# A helical minibinder against the Pam3 plug gp18 domain

A lone tyrosine sits on a strand in this binding site, amid leucines, isoleucines and valines, with a rim of loops carrying prolines and a few charges. The target is a cyanophage baseplate Pam3 plug gp18 domain-containing protein from Bacillota, possibly just one domain of it.

Target sequence: MIDYISIEKNLIPYQFDIQLGGITFTSEINYNGEYDYFTIDLYKGEEVVLLGEKIVYGKPLFTTFLHLPIPPVLIVPLDLADEETRVTYENLNVKVFLYIIGDEPDAIQ

Starting binder, 77 residues: DELRLLIKIARIVMRWFKETIEYAEEEGYSDEYIEEVKEYIRERYKLLEKMFEEIGSEEAKEVLEEIREMMDDLLSN

Predicted structure:
């Protein structure tokens, strides 16, 4: 089963802990209401990994700076039905999901 | 349905891999940097490979073979 990051849009901005490839990160999700897009800040412990990564449809997350201690996974914003072309407040966790490859629950259990 | 989602993800990711290598080569990045990019790509490809192998259907095997050929082309030099 392919998993995805569950985001509580009504709580944004907020932080949550997430395990990616067996490593615990802290993520903070933000939303820009003027241009209708989300960003993610990523921390490992108290260390900043990156700030302000825009969540872009079809672009694997955390790929701008490969030398950073980024999660050893693939996270891809995608609509399985190919009806959406952007990640928006309306469609996130409705039609567009942040699918995770490399942290499959069946393999961990 | 799970296989269809995986295929869509894999194709988007493989396109991104190719574009990333081409960009680094066109912009004149060092051979050392390009090899680091290729290693990143190889490691992430293994994640896709494992998922296709776990599904193991005839269609999954066919798509994985296509992806392997793309990886061979992409990493050859």
């Amino acid at each position: 089963m392919i998993d995805y990051i569950s985001i509580e849009k009504n709580l944004i901005p907020y932080q949550f802990d997430i395990q990616l490839g067996g490593i615990t990160f802290t993520s903070e999700i933000n939303y820009n209401g003027e241009y209708d897009y989300f960003t993610i800040d990523l921390y490992k412990g108290e260390e900043v990994v990156l700030l302000g990564e825009k969540i872009v449809y079809g672009k694997p997350l955390f790929t701008t700076f490969l030398h950073l201690p980024i999660p050893p996974v693939l996270i891809v914003p995608l609509d399985l039905a190919d009806e959406e072309t952007r990640v928006t407040y309306e469609n996130l966790n409705v039609k567009v999901f942040l699918y995770i490859i490399g942290d499959e629950p069946d393999a961990i259990q | 349905d799970e296989l269809r989602l995986l295929i869509k993800i894999a194709r988007i990711v493989m396109r991104w891999f190719k574009e990333t290598i081409e960009y680094a080569e066109e912009e004149g990045y060092s051979d050392e940097y390009i090899e680091e990019v290729k290693e990143y790509i190889r490691e992430r490809y293994k994640l896709l490979e494992k998922m296709f192998e776990e599904i193991g259907s005839e269609e999954a095997k066919e798509v994985l073979e296509e992806i392997r050929e793309m990886m061979d082309d992409l990493l050859s030099n």

Every structure and every effect on binding described here was computed rather than measured.

At the start, the binder's first helix ran from the target's N-terminus past that tyrosine, Tyr99, to Pro60. Its second helix came back from target Leu66 across Leu74 to Ile101. At each step a script edited the working design, meaning the best one so far.

## Around the target's N-terminus

The first step, Glu2→Pro with Met51→Lys, seemed to help predicted binding. Pro2, at the start of helix 1, gave up the glutamate's hydrogen bond to the backbone of target Met1 and only grazed Ile2. On helix 2, Lys51 took over bonding to that backbone, keeping the methionine's contact with target Ile101 but not Ile2. Farther away, binder Tyr33 met target Leu66 and binder Glu36 bonded to His67, while binder Arg44 lost its backbone hydrogen bonds. Neither edit could be credited alone, and both were carried forward.

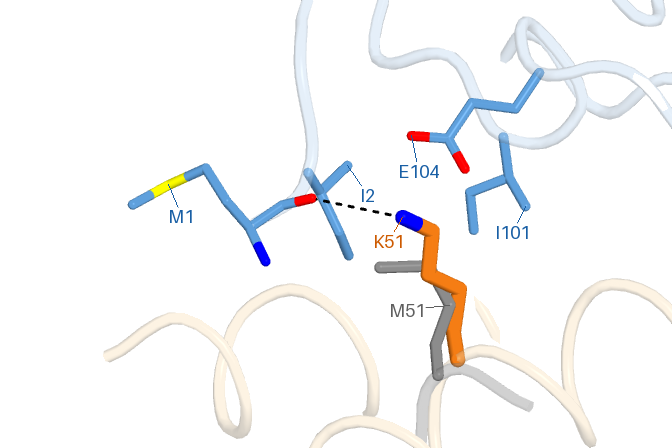
Met51→Lys beside target Met1, Ile2 and Ile101, with the old side chain gray, the new one orange and target residues blue. The close-ups each come from a single predicted structure, whose polar contacts are dashed; a bond that most other predictions lack is treated as absent in the text.

Carrying Leu5→Phe and Leu6→Ile, the binder was predicted to bind far worse than the working design. Phe5 kept the leucine's contacts with target Ile2, Leu80 and Tyr99 and added Ile101, but Ile6 left Ile2. Binder Ile9 also shifted from target Ile2 and Tyr99 toward Val76 and Leu78. The larger ring may have disturbed a closely fitted helix face, though the branched isoleucine could have contributed.

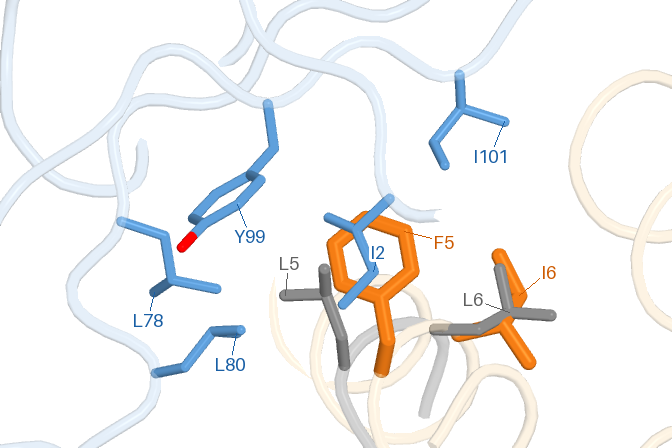
Leu5→Phe and Leu6→Ile among target Ile2, Leu80, Tyr99 and Ile101.

## The target loop from Pro60 to His67

Asp1→Glu with Glu36→Asn left a weaker binder in the prediction. Binder Asp1 had only brushed target Leu80, and Glu1 found no steady partner. On helix 2, Asn36 lost the glutamate's hydrogen bond to target His67, and neighbouring Tyr33 came off target Leu66. The shorter, neutral side chain plausibly could not reach the histidine.

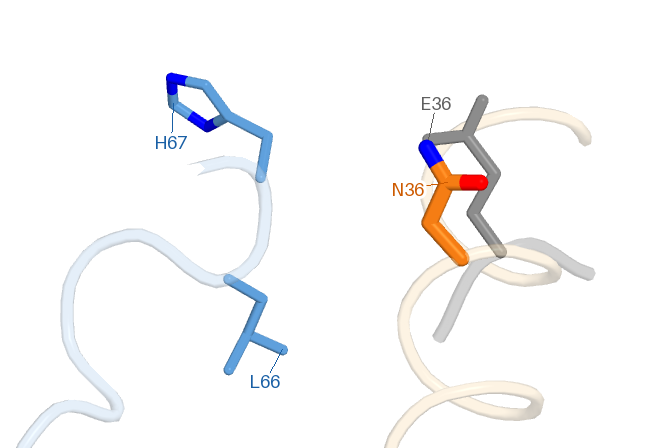
Glu36→Asn near target Leu66 and His67.

The computed verdict on Trp16→Lys with Tyr33→Leu was a loss. The helix 1 tryptophan had lain against target Pro60 and Thr63, whereas lysine kept only Pro60. Leu33 did not hold the tyrosine's contact with target Leu66. Removing both rings probably left this loop less well covered.

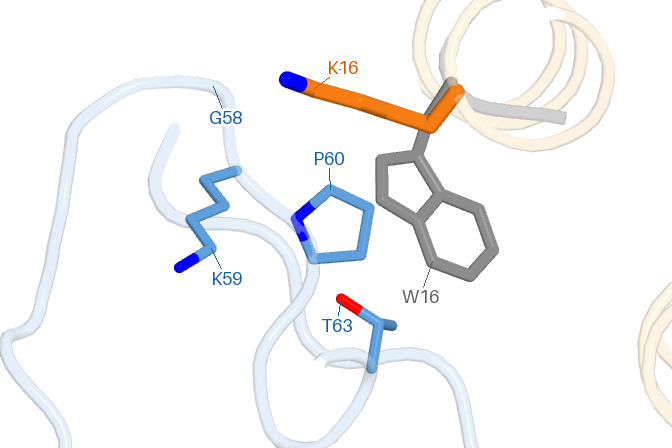
Trp16→Lys beside target Lys59, Pro60 and Thr63.

Pro2→Glu and Tyr40→Phe, applied together, yielded a binder predicted to be about equivalent to the working design. Glu2 regained its bond to the backbone of target Met1. Phe40, on helix 2, lacked the hydroxyl for bonding to the backbone of target Phe62, but stayed on Leu66 and added Thr63. The hydroxyl therefore looked dispensable, unless the edits offset each other. The pair was not kept.

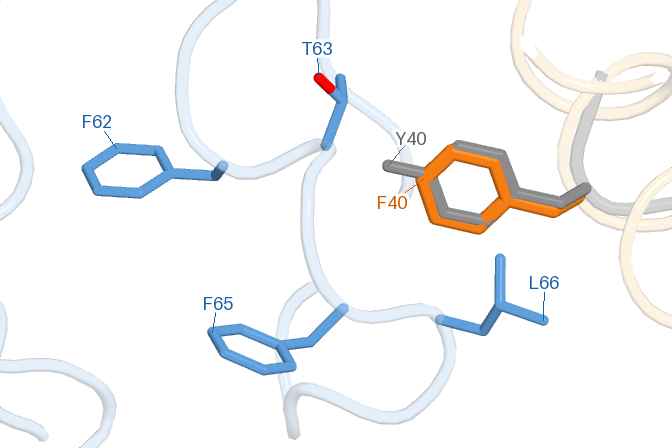
Tyr40→Phe with target Phe62, Thr63, Phe65 and Leu66.

The combination of Tyr40→Ile, Lys51→Ala, Glu59→Tyr and Lys61→Glu appeared to hurt modelled binding. Ile40 touched target Leu66 but lost the Phe62 bond, and Ala51 scarcely reached target Ile101. Binder Tyr33 and Glu36 also let go of the loop. Binder positions 59 and 61, on helix 3, had no steady target contact before or after, so the smaller side chains at 40 and 51 were the likelier cause.

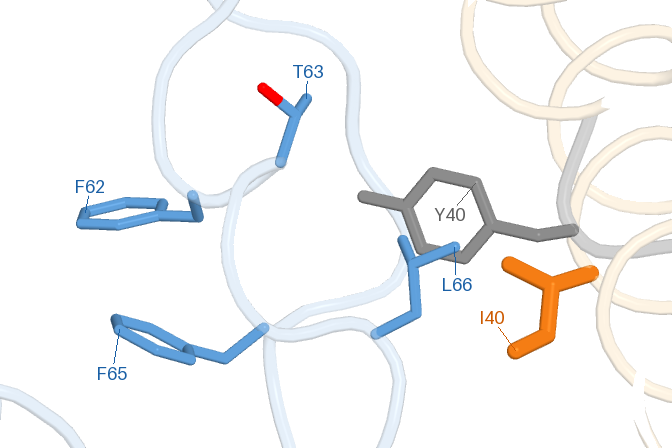
Tyr40→Ile with target Phe62, Thr63, Phe65 and Leu66.

## The hydrophobic strands and their flanking loops

With Arg4→Met, Leu5→Phe, Leu6→Ala and Arg44→Leu, the binder was expected to bind far worse than the working design. Met4 lost a glancing contact with target Leu80, and Ala6 lost Ile2. Leu44 still lay against target Pro72 and Leu74, as the arginine had. Phe5 again reached target Ile101 while binder Ile9 again left Ile2 and Tyr99. That repetition made the phenylalanine a suspect, although it was never tested alone.

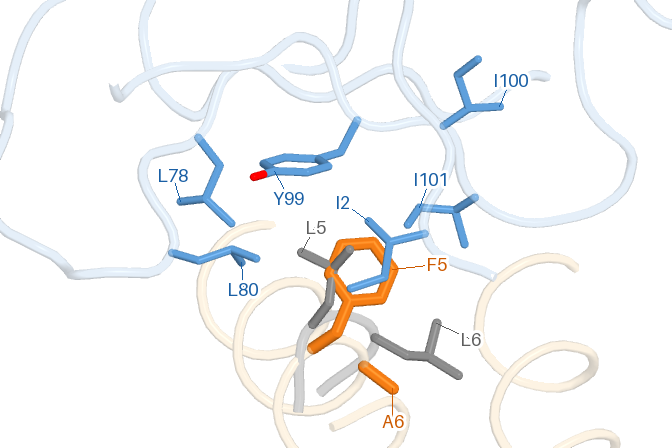
Leu5→Phe and Leu6→Ala among target Ile2, Leu80, Tyr99 and Ile101.

Tyr40→Arg with Leu47→Tyr made for a much weaker predicted binder. Arg40 traded the bond to target Phe62 for bonds to the backbone of Leu66 and Leu68. On helix 2, Tyr47 bonded to the backbone of target Pro72 and reached Asp103, but gave up the leucine's contacts with Val73 and Leu74. New hydrogen bonds must pay for displacing water, and these may have been poor compensation for a close nonpolar fit.

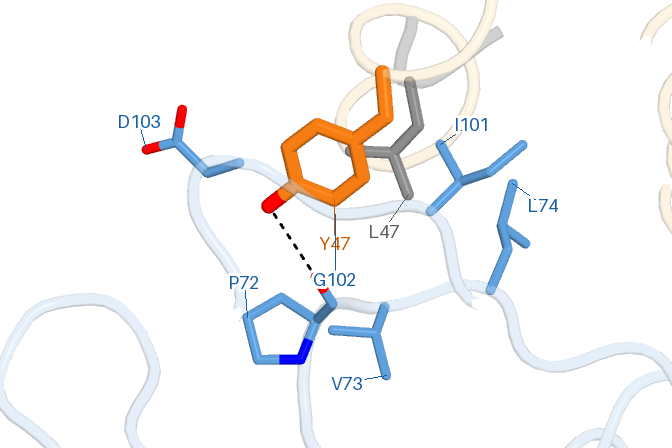
Leu47→Tyr near target Pro72, Val73, Leu74, Gly102 and Asp103.

For Ile12→Ala, Trp16→Glu, Glu22→Arg and Tyr40→Phe, the prediction was a gain in binding. On helix 1, Ala12 kept target Gly58 and Leu78 while releasing Val76, and binder Ile9 picked up Leu78. Glu16 stayed against target Pro60, left Thr63 and formed a salt bridge with Lys59. Phe40 covered target Thr63 and Leu66 without the Phe62 bond, and binder position 22 remained out of contact.

The charge pair was an attractive explanation, since lysine at binder position 16 had been part of a loss, but no variant isolated it. All four edits entered the working design, in which Lys51 touched target Ile101 without bonding to Met1.

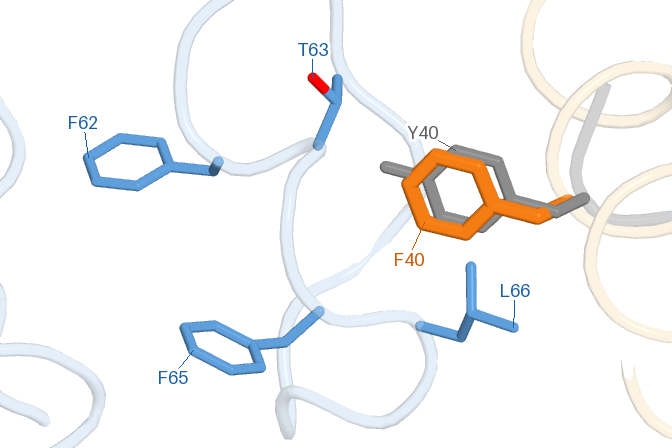
Tyr40→Phe alongside target Phe62, Thr63, Phe65 and Leu66.

## The corner formed by target Met1, Ile2 and Ile101

Applying Pro2→Glu and Ala10→Ser gave about the same computed binding as the working design, which stayed as it was. Where proline had only grazed target Ile2, Glu2 rested against Met1 and Ile2 and bonded to the Met1 backbone. Binder position 10 made no steady contact in either form. A bond to a potentially mobile chain end may simply have been worth little.

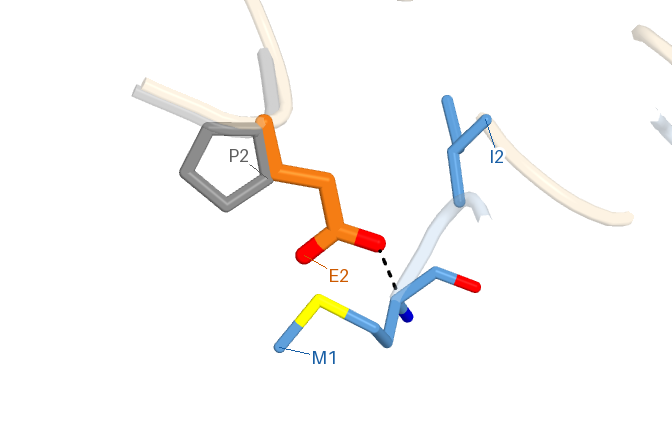
Pro2→Glu beside target Met1 and Ile2.

Val37→Leu with Lys51→Val seemed to hurt predicted binding. Leu37, on helix 2, met target Leu66 just as valine had, but Val51 hardly reached target Ile101. As with alanine earlier, a short side chain at 51 may have left a gap. The distant salt bridge from binder Glu16 to target Lys59 also disappeared, which the local contacts did not explain.

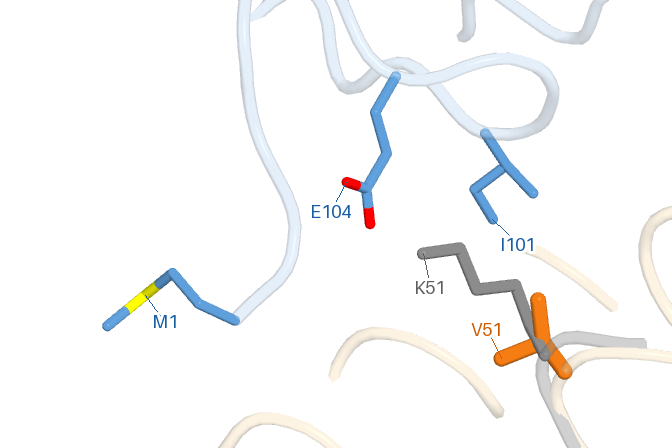
Lys51→Val near target Met1, Ile101 and Glu104.

Carrying Pro2→Glu and Ile34→Met, the binder was modelled as binding much like the working design, and neither edit was kept. Glu2 once more engaged target Met1 and Ile2, while position 34 on helix 2 had no steady target partner either way. Again the added terminal contacts brought no evident benefit.

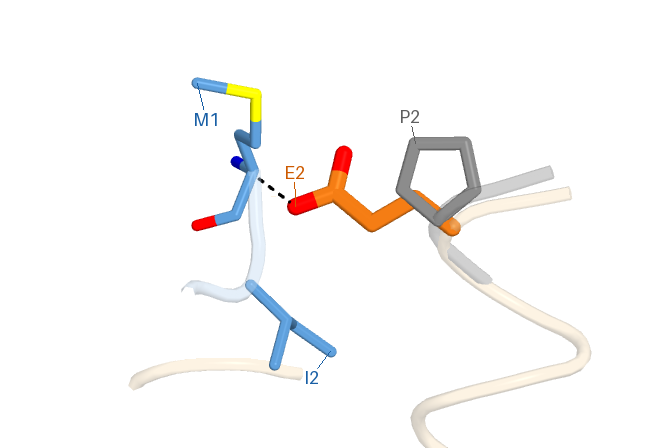
Pro2→Glu at the target's N-terminal Met1 and Ile2.

Ala12→Ile, Glu43→Phe, Leu47→Trp and Lys51→Phe left the binder far weaker by computation. Ile12 added target Pro60 and Val76, Phe43 kept the glutamate's contact with target Pro72, and Phe51 added target Ile2. Trp47 bonded to the backbone of target Pro72 and reached Ile101 but, like tyrosine before it, lost Val73 and Leu74. Binder Glu36 also lost its bond to target His67. So much new bulk along helix 2 may have kept it from seating properly.

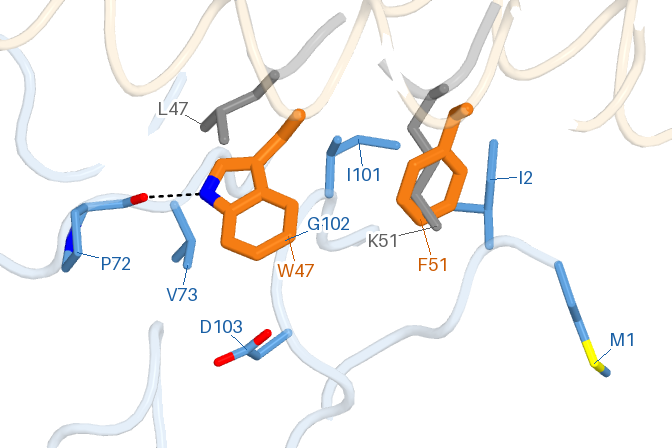
Leu47→Trp and Lys51→Phe among target Ile2, Pro72, Val73, Ile101 and Asp103.

## From target Asp82 across the strands to Leu74

The computed result for Lys8→Arg, Glu36→Leu, Leu47→Gly and Leu48→Tyr was a large loss. Lys8, on helix 1, had bonded to the backbone of target Leu80 and paired with Asp82. Binder Glu36 had held target His67, and both leucines had touched target Leu74. The edited binder could not be placed reliably, so there were no new contacts to interpret. On general grounds, glycine would remove a hydrophobic side chain and could destabilize the helix.

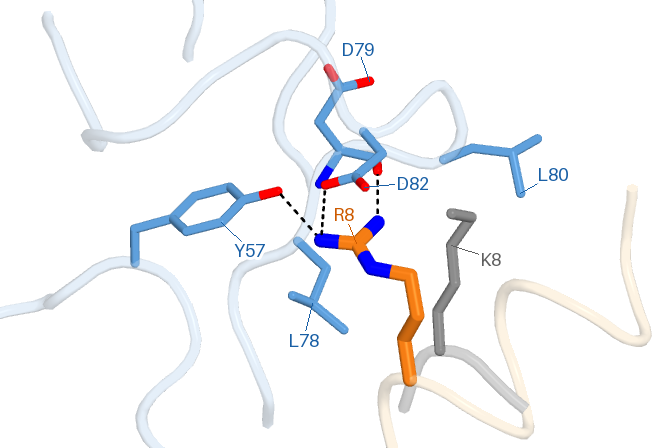
Lys8→Arg near target Leu78, Asp79, Leu80 and Asp82.

Lys8→Phe with Tyr33→Leu yielded a looser binder in the prediction. Phe8 spread over target Leu78, Asp79, Leu80 and Asp82, but could supply neither the lysine's hydrogen bond nor its salt bridge. Leu33 only skimmed target Leu66, and binder Leu6 and Ile9 came off target Ile2. A nonpolar ring probably suited this acidic loop poorly, though Leu33 had also featured in an earlier loss.

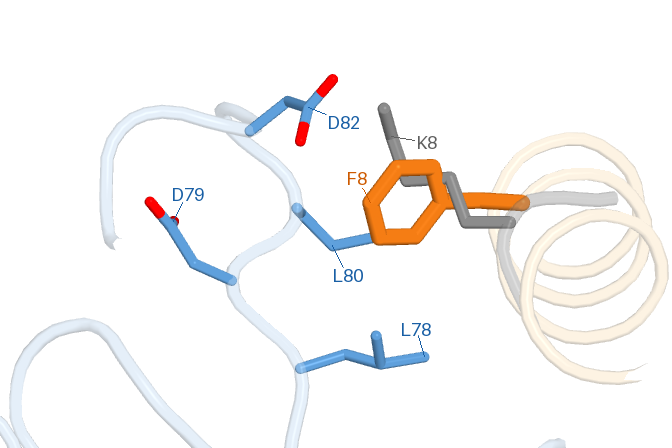
Lys8→Phe with target Leu78, Asp79, Leu80 and Asp82.

Together, Leu5→Asn, Ile9→Leu, Ala12→Tyr and Phe40→Tyr appeared to weaken modelled binding. Asn5 kept only target Leu80, abandoning Ile2 and Tyr99. Leu9 exchanged target Ile101 for Val76, and Tyr12 lost target Gly58. Tyr40 touched more of its target loop and bonded to the Leu61 backbone, but binder Glu36 lost His67. A polar residue in the hydrophobic patch under helix 1 was one plausible cost among several.

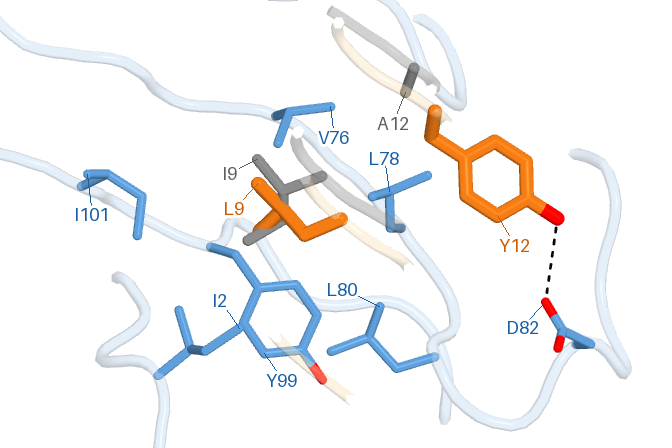
Ile9→Leu and Ala12→Tyr among target Ile2, Val76, Leu78, Tyr99 and Ile101.

With Pro2→Val and Leu48→Tyr, the binder was predicted to bind far worse than the working design. Val2 sat more fully against target Ile2, and Tyr48 retained the leucine's contact with target Leu74. Binder Ile9 lost target Tyr99, and binder Glu43 lost Pro72, but these modest shifts hardly explained so large a drop. Since binder position 2 had tolerated change before, crowding by the tyrosine or burial of its hydroxyl seemed the likelier cause.

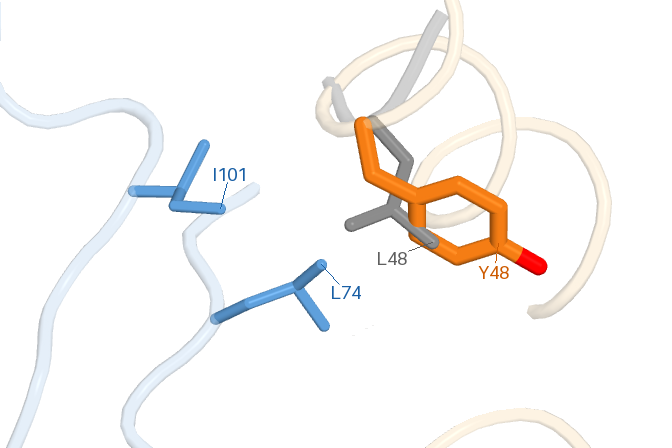
Leu48→Tyr beside target Leu74 and Ile101.

## The whole interface

The best design came from the ninth step and was predicted to bind far better than the start. It carried Glu2→Pro, Ile12→Ala, Trp16→Glu, Glu22→Arg, Tyr40→Phe and Met51→Lys.

Final binder: DPLRLLIKIARAVMREFKETIRYAEEEGYSDEYIEEVKEFIRERYKLLEKKFEEIGSEEAKEVLEEIREMMDDLLSN

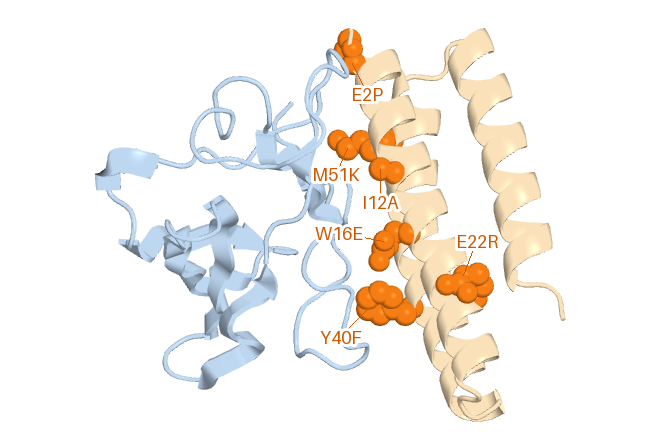
The final complex, with the target pale blue, the binder pale orange and side chains that differ from the start as orange spheres.

Because the edits always came in groups, preferences at single positions remained inferences. At the centre, the predictions favored medium-sized aliphatic side chains: binder Leu5, Leu6 and Ile9 over the patch formed by target Ile2, Leu80, Tyr99 and Ile101, and binder Val13, Leu47 and Leu48 around target Leu74. Alanine was enough at binder position 12, opposite target Gly58.

At the rim, they favored complementary polar partners, with binder Lys8 facing target Asp82, Glu16 facing target Lys59 and Glu36 facing target His67. Aromatic rings suited binder positions 33 and 40 beside target Leu66, and the long lysine at 51 reached target Ile101. Proline and glutamate served about equally at binder position 2.

The predictions went against designs with aromatic rings at binder positions 5, 47 or 48, short side chains at 51, or no charge at 8 or 36, even when those designs gained contacts elsewhere.